# Shaping a minibinder against an Lrp/AsnC regulator

We start with a 90-residue minibinder lying along an exposed strand of its target, an Lrp/AsnC family transcriptional regulator from Rhodobacterales. Nothing here is measured in the laboratory: all structures and effects on binding are computed.

Target sequence: MLDDLDRRILRHLQSDPDQPVARVAKAAGVPVATCYKRLDRMQAMGALRGTRAVIDWRALGYAVQVSLRISLDKTDPRAFDEFIVAARAVPEVTEIQTFLGRVDVRLEVIARTMPHYQEIYRDRILSLPHIADIEALMHVAAIKDSESLPL

Starting binder: GSTITIEFNSEDLSVELTEEQLNEVVLFSGLIEEYLSEEQFEEQQEALKKSTETGRSVTIRVDRDDGYTVILRMFREGDDVYASVRLRKN

Co-folded model of the target and the binder:
Amino acid sequence: MLDDLDRRILRHLQSDPDQPVARVAKAAGVPVATCYKRLDRMQAMGALRGTRAVIDWRALGYAVQVSLRISLDKTDPRAFDEFIVAARAVPEVTEIQTFLGRVDVRLEVIARTMPHYQEIYRDRILSLPHIADIEALMHVAAIKDSESLPL
Amino acid sequence: GSTITIEFNSEDLSVELTEEQLNEVVLFSGLIEEYLSEEQFEEQQEALKKSTETGRSVTIRVDRDDGYTVILRMFREGDDVYASVRLRKN
């Protein structure tokens, strides 16, 4: 299981995954060899699954992001699993989150244009199984200019 | 038939929308165009325009005979203005 040292190592690694292991070790207060051994162990046991690049989709030509809040018809006990499997197959769905409450699932959907979003919505989202209620939410404008920092 | 209800709420949007922002909301509202009569869609478009002109949030609800309720809102949450479209099967 992960102990306090493992958690310290992960905390520092998470803040800058590209940093050298020696810097992680120094920040965590352990010898470099210890840090390598702990990281190797965490990877071998599946606790540390890897790192990934975070890419701004706007640089790839996407201009639209819509948040979908979905409630499922759960009379079939497989509804949740079937919905999630189908939603993962939609390329434009970039996040899937699940909840306990009135909303069961939140999806984040990106599209190049609003007409492109409409195609995705009608052709791929509405065809997902077991939807009982769906709400699409789009950001329109910021009220507050946050150029001023609270000092 | 179906019925449309338009409510302008006491909430203040506190922002002037650009023509481009309003156009994006209008396009977004097209997601539910197929659930509205032509007259209802025109009423929805007028309500959205009035919301931006008066600075008040708006809720547009259409109760359909086929068991669906369609809800379009323009509203403020925190420091931001949002539009939402909800399709609910009763």

The binder's fourth strand pairs with the target through backbone hydrogen bonds running from target Ala132 to Ala141. Alongside, the binder's first helix brings Leu27, Phe28 and Leu31 against the target helix spanning Met114 to Arg122. Each candidate mutates the baseline, our best binder so far.

## 1. D79T

D79T leaves the modelled interface about level, and we keep the starting design. This binder loop residue loses contact with target Lys144 but retains its backbone hydrogen bond to Ile143, which needs no particular side chain.

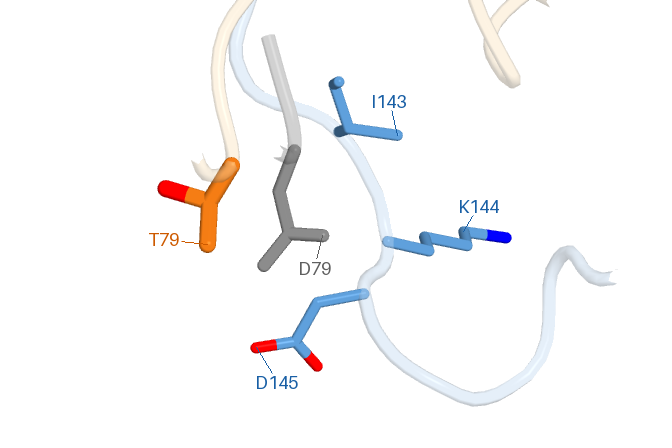
D79T near target Ile143 and Lys144, with the old side chain gray, the new one orange and target residues blue. These views use one predicted model apiece and draw its polar contacts as dashes; a bond that most other predictions lack is treated as absent in the text.

## 2. L31I

With L31I, the candidate ranks better and becomes the baseline. Leucine touches target Tyr117, Gln118 and Tyr121; isoleucine keeps only Tyr121, while binder Phe28 now reaches Tyr117. The differently branched side chain may let this hydrophobic cluster settle more snugly.

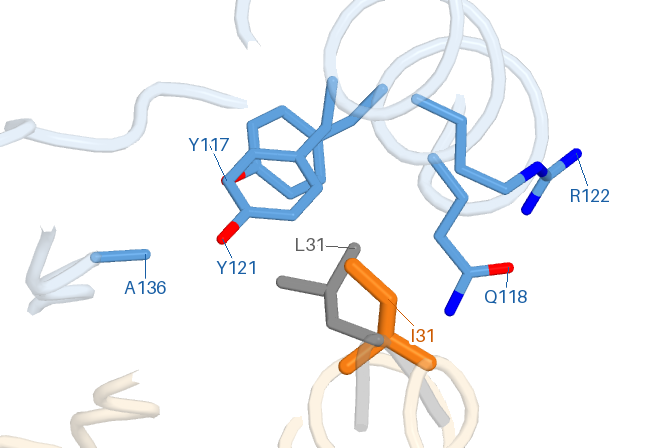
L31I beside target Tyr117, Gln118 and Tyr121.

## 3. Y82W

Y82W improves the modelled interface, so we carry it forward. On the binder's pairing strand, tyrosine covers target Leu137 and His139, and tryptophan adds Met138. Its broader ring plausibly buries more of the target strand. Binder Leu87 also gains contact with target Leu126.

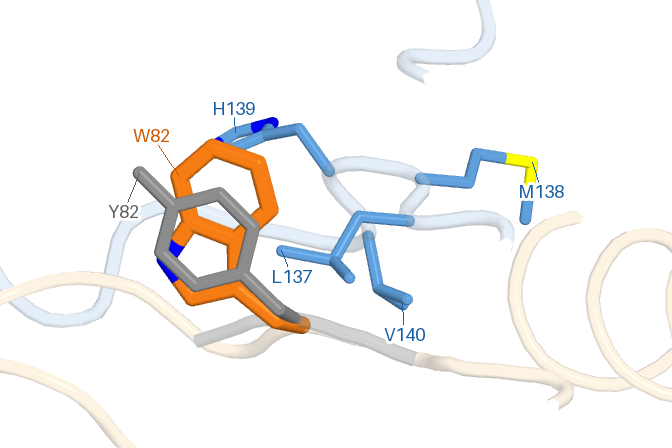
Y82W over target Leu137, Met138 and His139.

## 4. L27F

The modelled interface deteriorates with L27F, and leucine stays. This helix position keeps target Met114 and its backbone hydrogen bond to Gln118, and adds Pro115. Elsewhere, though, binder Leu87 loses target Leu126, and binder Arg86 approaches the similarly positive target Arg102. The ring may shift the fit.

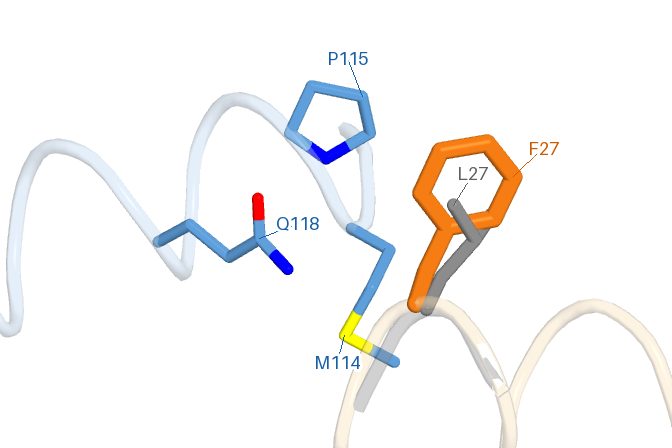
L27F beside target Met114, Pro115 and Gln118.

## 5. E24L

E24L ranks worse and is dropped. Both side chains at this helix position touch target Met114 and Met138, so the greasier one finds no new partner. The Leu126 contact again disappears and the arginines again draw close, but the local contacts offer no explanation.

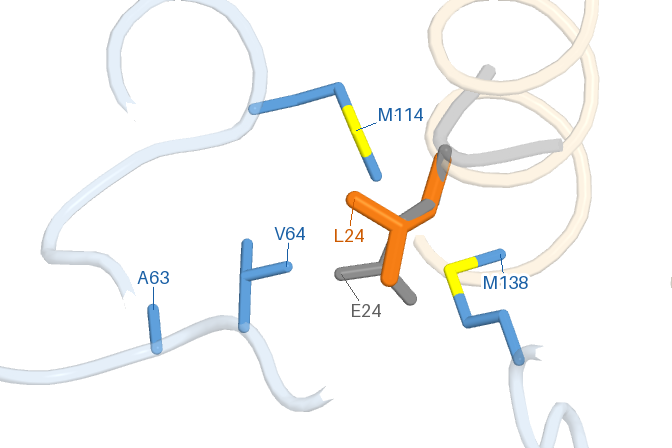
E24L near target Met114 and Met138.

## 6. I4A/L27E/V85F/L87E

I4A/L27E/V85F/L87E ranks far worse, and we discard it. Binder Phe85 and Glu87 both reach target Tyr121, but position 87 gives up Leu126, and binder Phe28 loses Tyr117 and Leu137. Glu27 keeps leucine's contacts, while position 4 has no steady ones. Charges near hydrophobic surface, or a hollowed binder core, could be responsible; we cannot separate them.

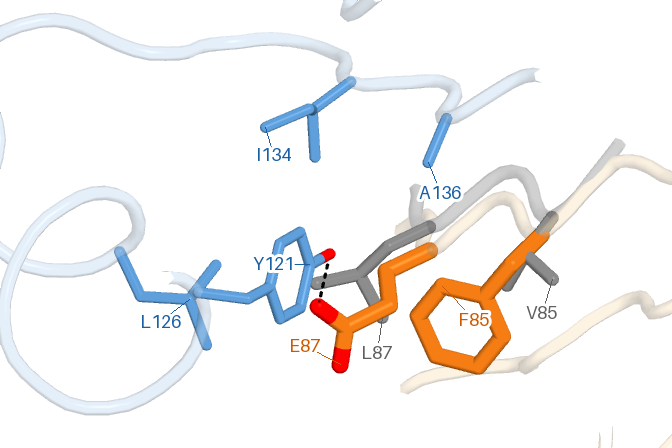
L87E and V85F near target Tyr121, Leu126, Ile134 and Ala136.

## 7. V85W

Under V85W the modelled interface deteriorates, so valine remains. Tryptophan preserves the strand's hydrogen bond to target Ala136 and adds contacts with Tyr121, Ile134 and Ala136. Yet binder Phe28 loses Tyr117, and binder Ser84 loses its hydrogen bond to Glu135. The ring seems to crowd its neighbours.

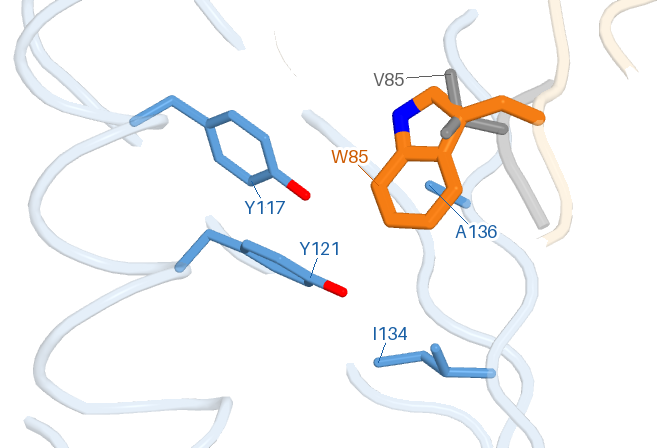
V85W among target Tyr117, Tyr121, Ile134 and Ala136.

## 8. I31A

I31A ranks worse, and we retain isoleucine. Alanine no longer reaches target Tyr121 and only grazes Gln118. Taken with the leucine result, this suggests the position needs both hydrophobic bulk and a suitable shape.

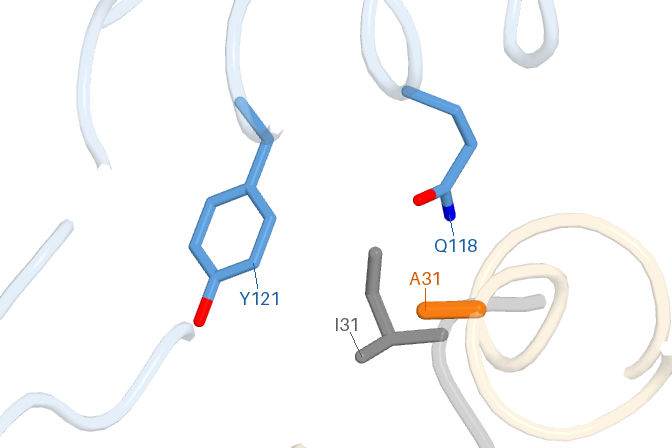
I31A facing target Gln118 and Tyr121.

## 9. L17K/A83M/R86E/L87R

L17K/A83M/R86E/L87R ranks worse and goes no further. Binder Lys17 and Met83 keep their predecessors' contacts. Glu86, however, forfeits a salt bridge with target Asp133 and puts negative charge near Glu135, while Arg87 loses Leu126. Either could hurt, though neither is tested alone.

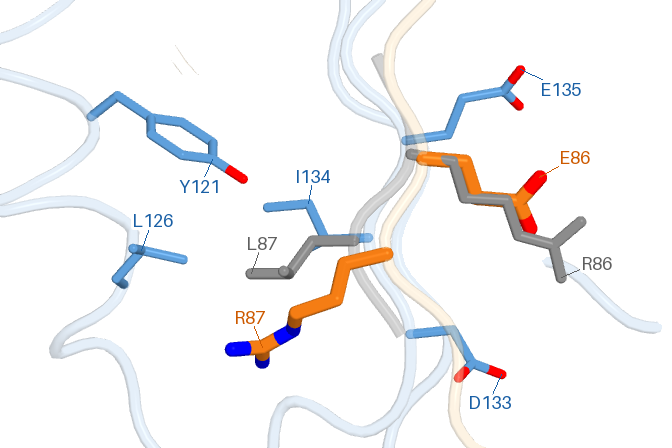
L87R and R86E near target Leu126, Asp133 and Glu135.

## 10. L27R/R76Q/D79N/R88L

With L27R/R76Q/D79N/R88L the modelled interface deteriorates, and the baseline stands. Binder Gln76 and Val81 slip away from target Ile143, although Asn79 now rests against it. Arg27 still meets Met114, and Leu88, like the arginine it replaces, only brushes Asp133. Looser packing around Ile143 is one possible cause.

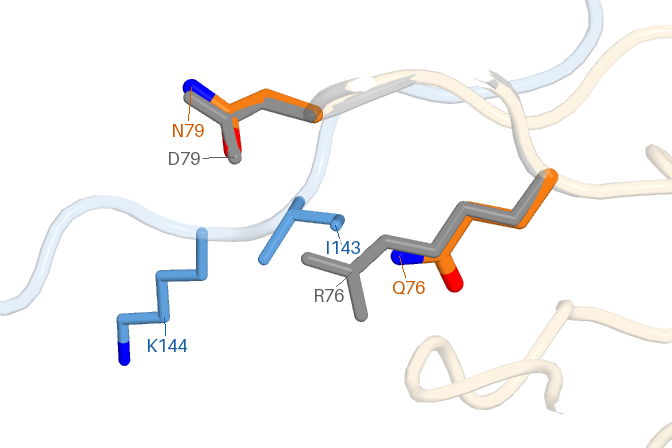
D79N and R76Q beside target Ile143 and Lys144.

## 11. Q21Y/G30Y/A83L/S84W

Q21Y/G30Y/A83L/S84W ranks far worse and is set aside. In the baseline, binder Gln21, Ala83 and Ser84 hydrogen-bond to target Val140, Met138 and Glu135, respectively, and Gly30 skims Gln118. The candidate cannot be placed reliably, so its contacts are unknown. The added bulk may simply not fit.

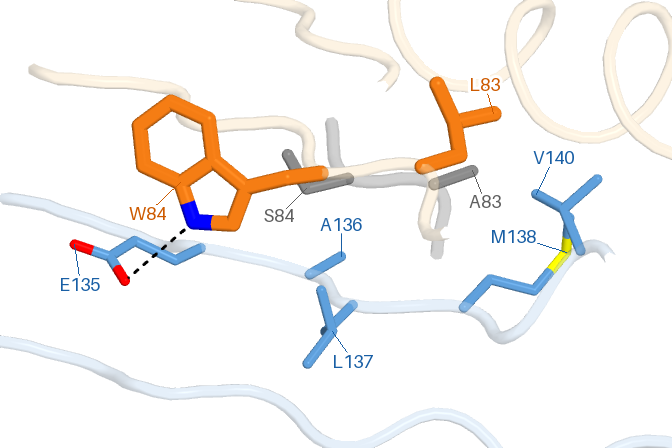
S84W and A83L with target Glu135, Leu137, Met138 and Val140.

## 12. S14F

S14F ranks about the same, and serine stays. From this binder loop, serine grazes target Ile143, and phenylalanine merely grazes Ile143 and Lys144. The ring apparently finds little to bury itself against.

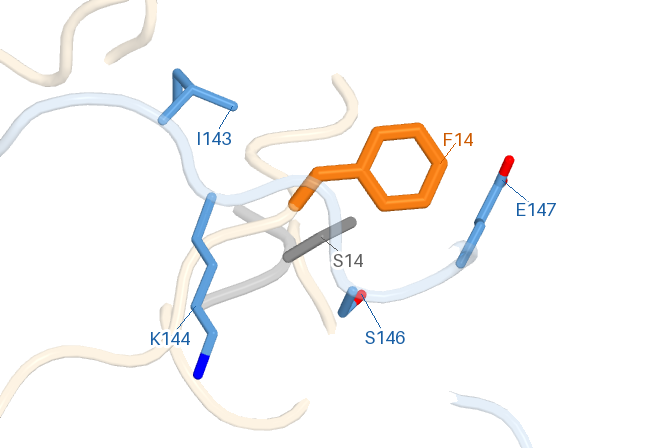
S14F near target Ile143 and Lys144.

## 13. E19D/T52A/D80Y/R88F

The modelled interface improves with E19D/T52A/D80Y/R88F, and all four enter the baseline. Binder Tyr80 trades aspartate's hydrogen bond to target His139 for contact spanning His139 and Ala142. Binder Phe88 lies against Asp133, which arginine hardly reached. Positions 19 and 52 make no steady target contact. Aromatic cover at both ends of the strand is a tempting explanation, but the credit belongs to the set.

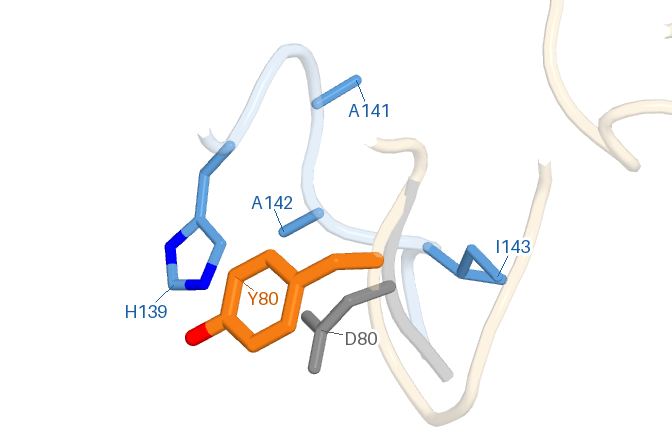
D80Y beside target His139 and Ala142.

## 14. W82Y

Going back with W82Y ranks worse, so tryptophan is kept. Tyrosine holds target Leu137 and His139 but loses Met138, and a new contact between binder Phe75 and Leu137 evidently does not compensate. The larger ring is thus favored in both backgrounds.

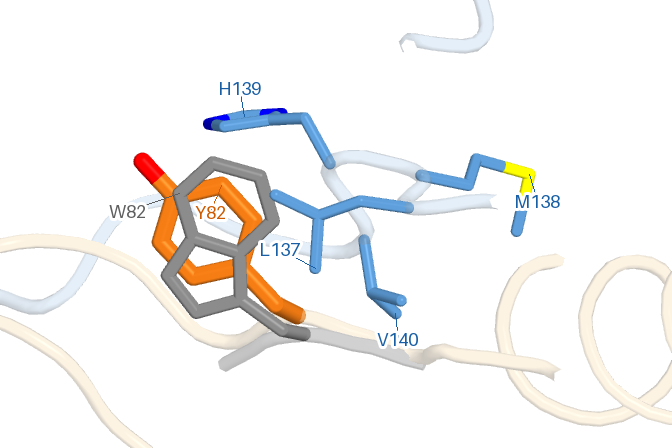
W82Y over target Leu137, Met138 and His139.

## 15. L13S/L27A/S29P/S84V

L13S/L27A/S29P/S84V ranks far worse, leaving the baseline unchanged. Binder Val84 cannot make serine's hydrogen bond to target Glu135. Ser13 and Pro29 lose faint contacts with Ile143 and Gln118, while Ala27 still touches Met114. Proline may also distort the binder helix, but no single mutation can be blamed.

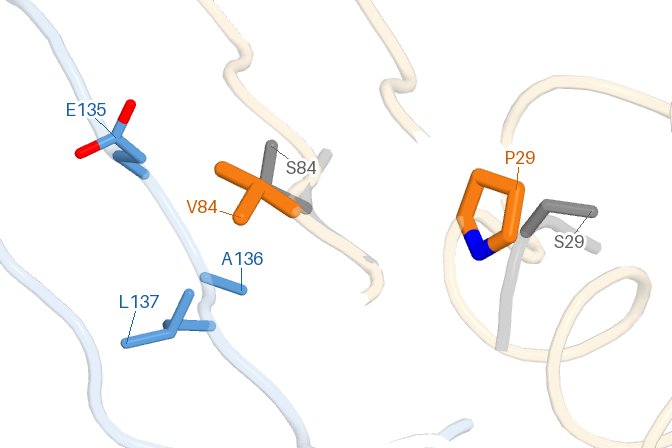
S84V and S29P, with target Glu135, Ala136 and Leu137.

## 16. S84M

S84M makes the modelled interface deteriorate, and we keep serine. Methionine still touches target Glu135 and Leu137, but the hydrogen bond to Glu135 goes, as does binder Phe28's contact with Leu137. A small hydroxyl-bearing side chain appears to suit this spot.

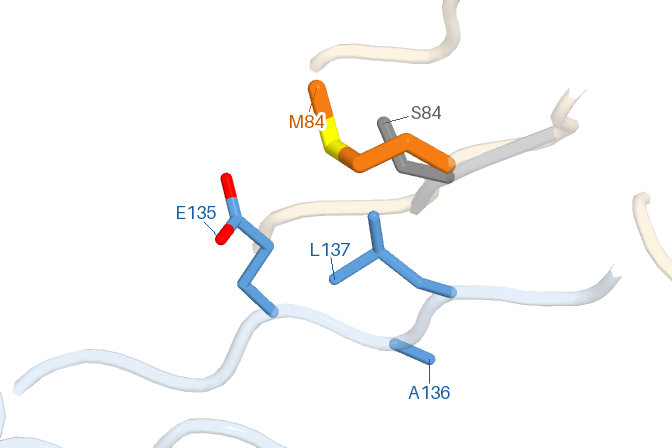
S84M beside target Glu135 and Leu137.

## What the target asks of a binder

The best design is candidate 13, carrying E19D/L31I/T52A/D80Y/Y82W/R88F. It ranks far better than the start, and its interface is predicted with confidence.

Final binder: GSTITIEFNSEDLSVELTDEQLNEVVLFSGIIEEYLSEEQFEEQQEALKKSAETGRSVTIRVDRDDGYTVILRMFREGDYVWASVRLFKN

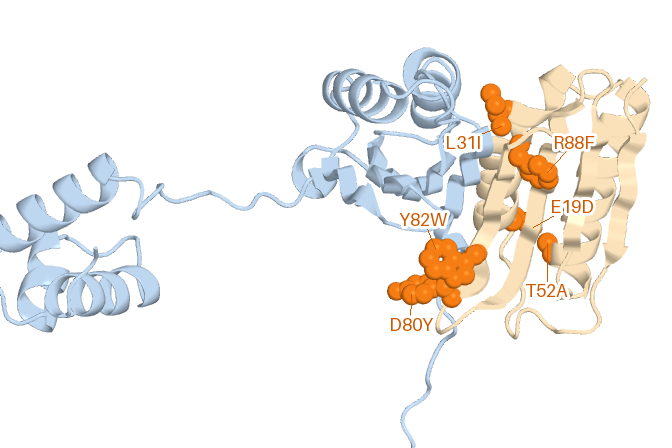
The final complex, with the target pale blue, the binder pale orange and side chains that differ from the start as orange spheres.

The predictions favor a binder that pairs its backbone with the target strand and covers the neighbouring hydrophobic surface. Binder Phe28 sits centrally, touching target Val66, Met114, Tyr117 and Ala136 to Met138, while binder Leu17, Val25 and Val81 gather around target Val140.

The clearest predicted preferences in the binder are isoleucine at 31, against target Tyr121, and tryptophan at 82, across target Leu137 to His139. Position 84 favors serine, hydrogen-bonded to target Glu135. Binder Arg86 supplies a salt bridge to target Asp133, despite the nearby Arg102. Aromatics at binder positions 80 and 88 are supported only as part of a group.

The same predictions argue against large rings at binder positions 27 and 85, shrinking 31, and swapping Glu24 for leucine. More tentatively, they disfavor charges at 27 and 87 and an acid at 86. Extra contacts seem to help only when the existing fit survives.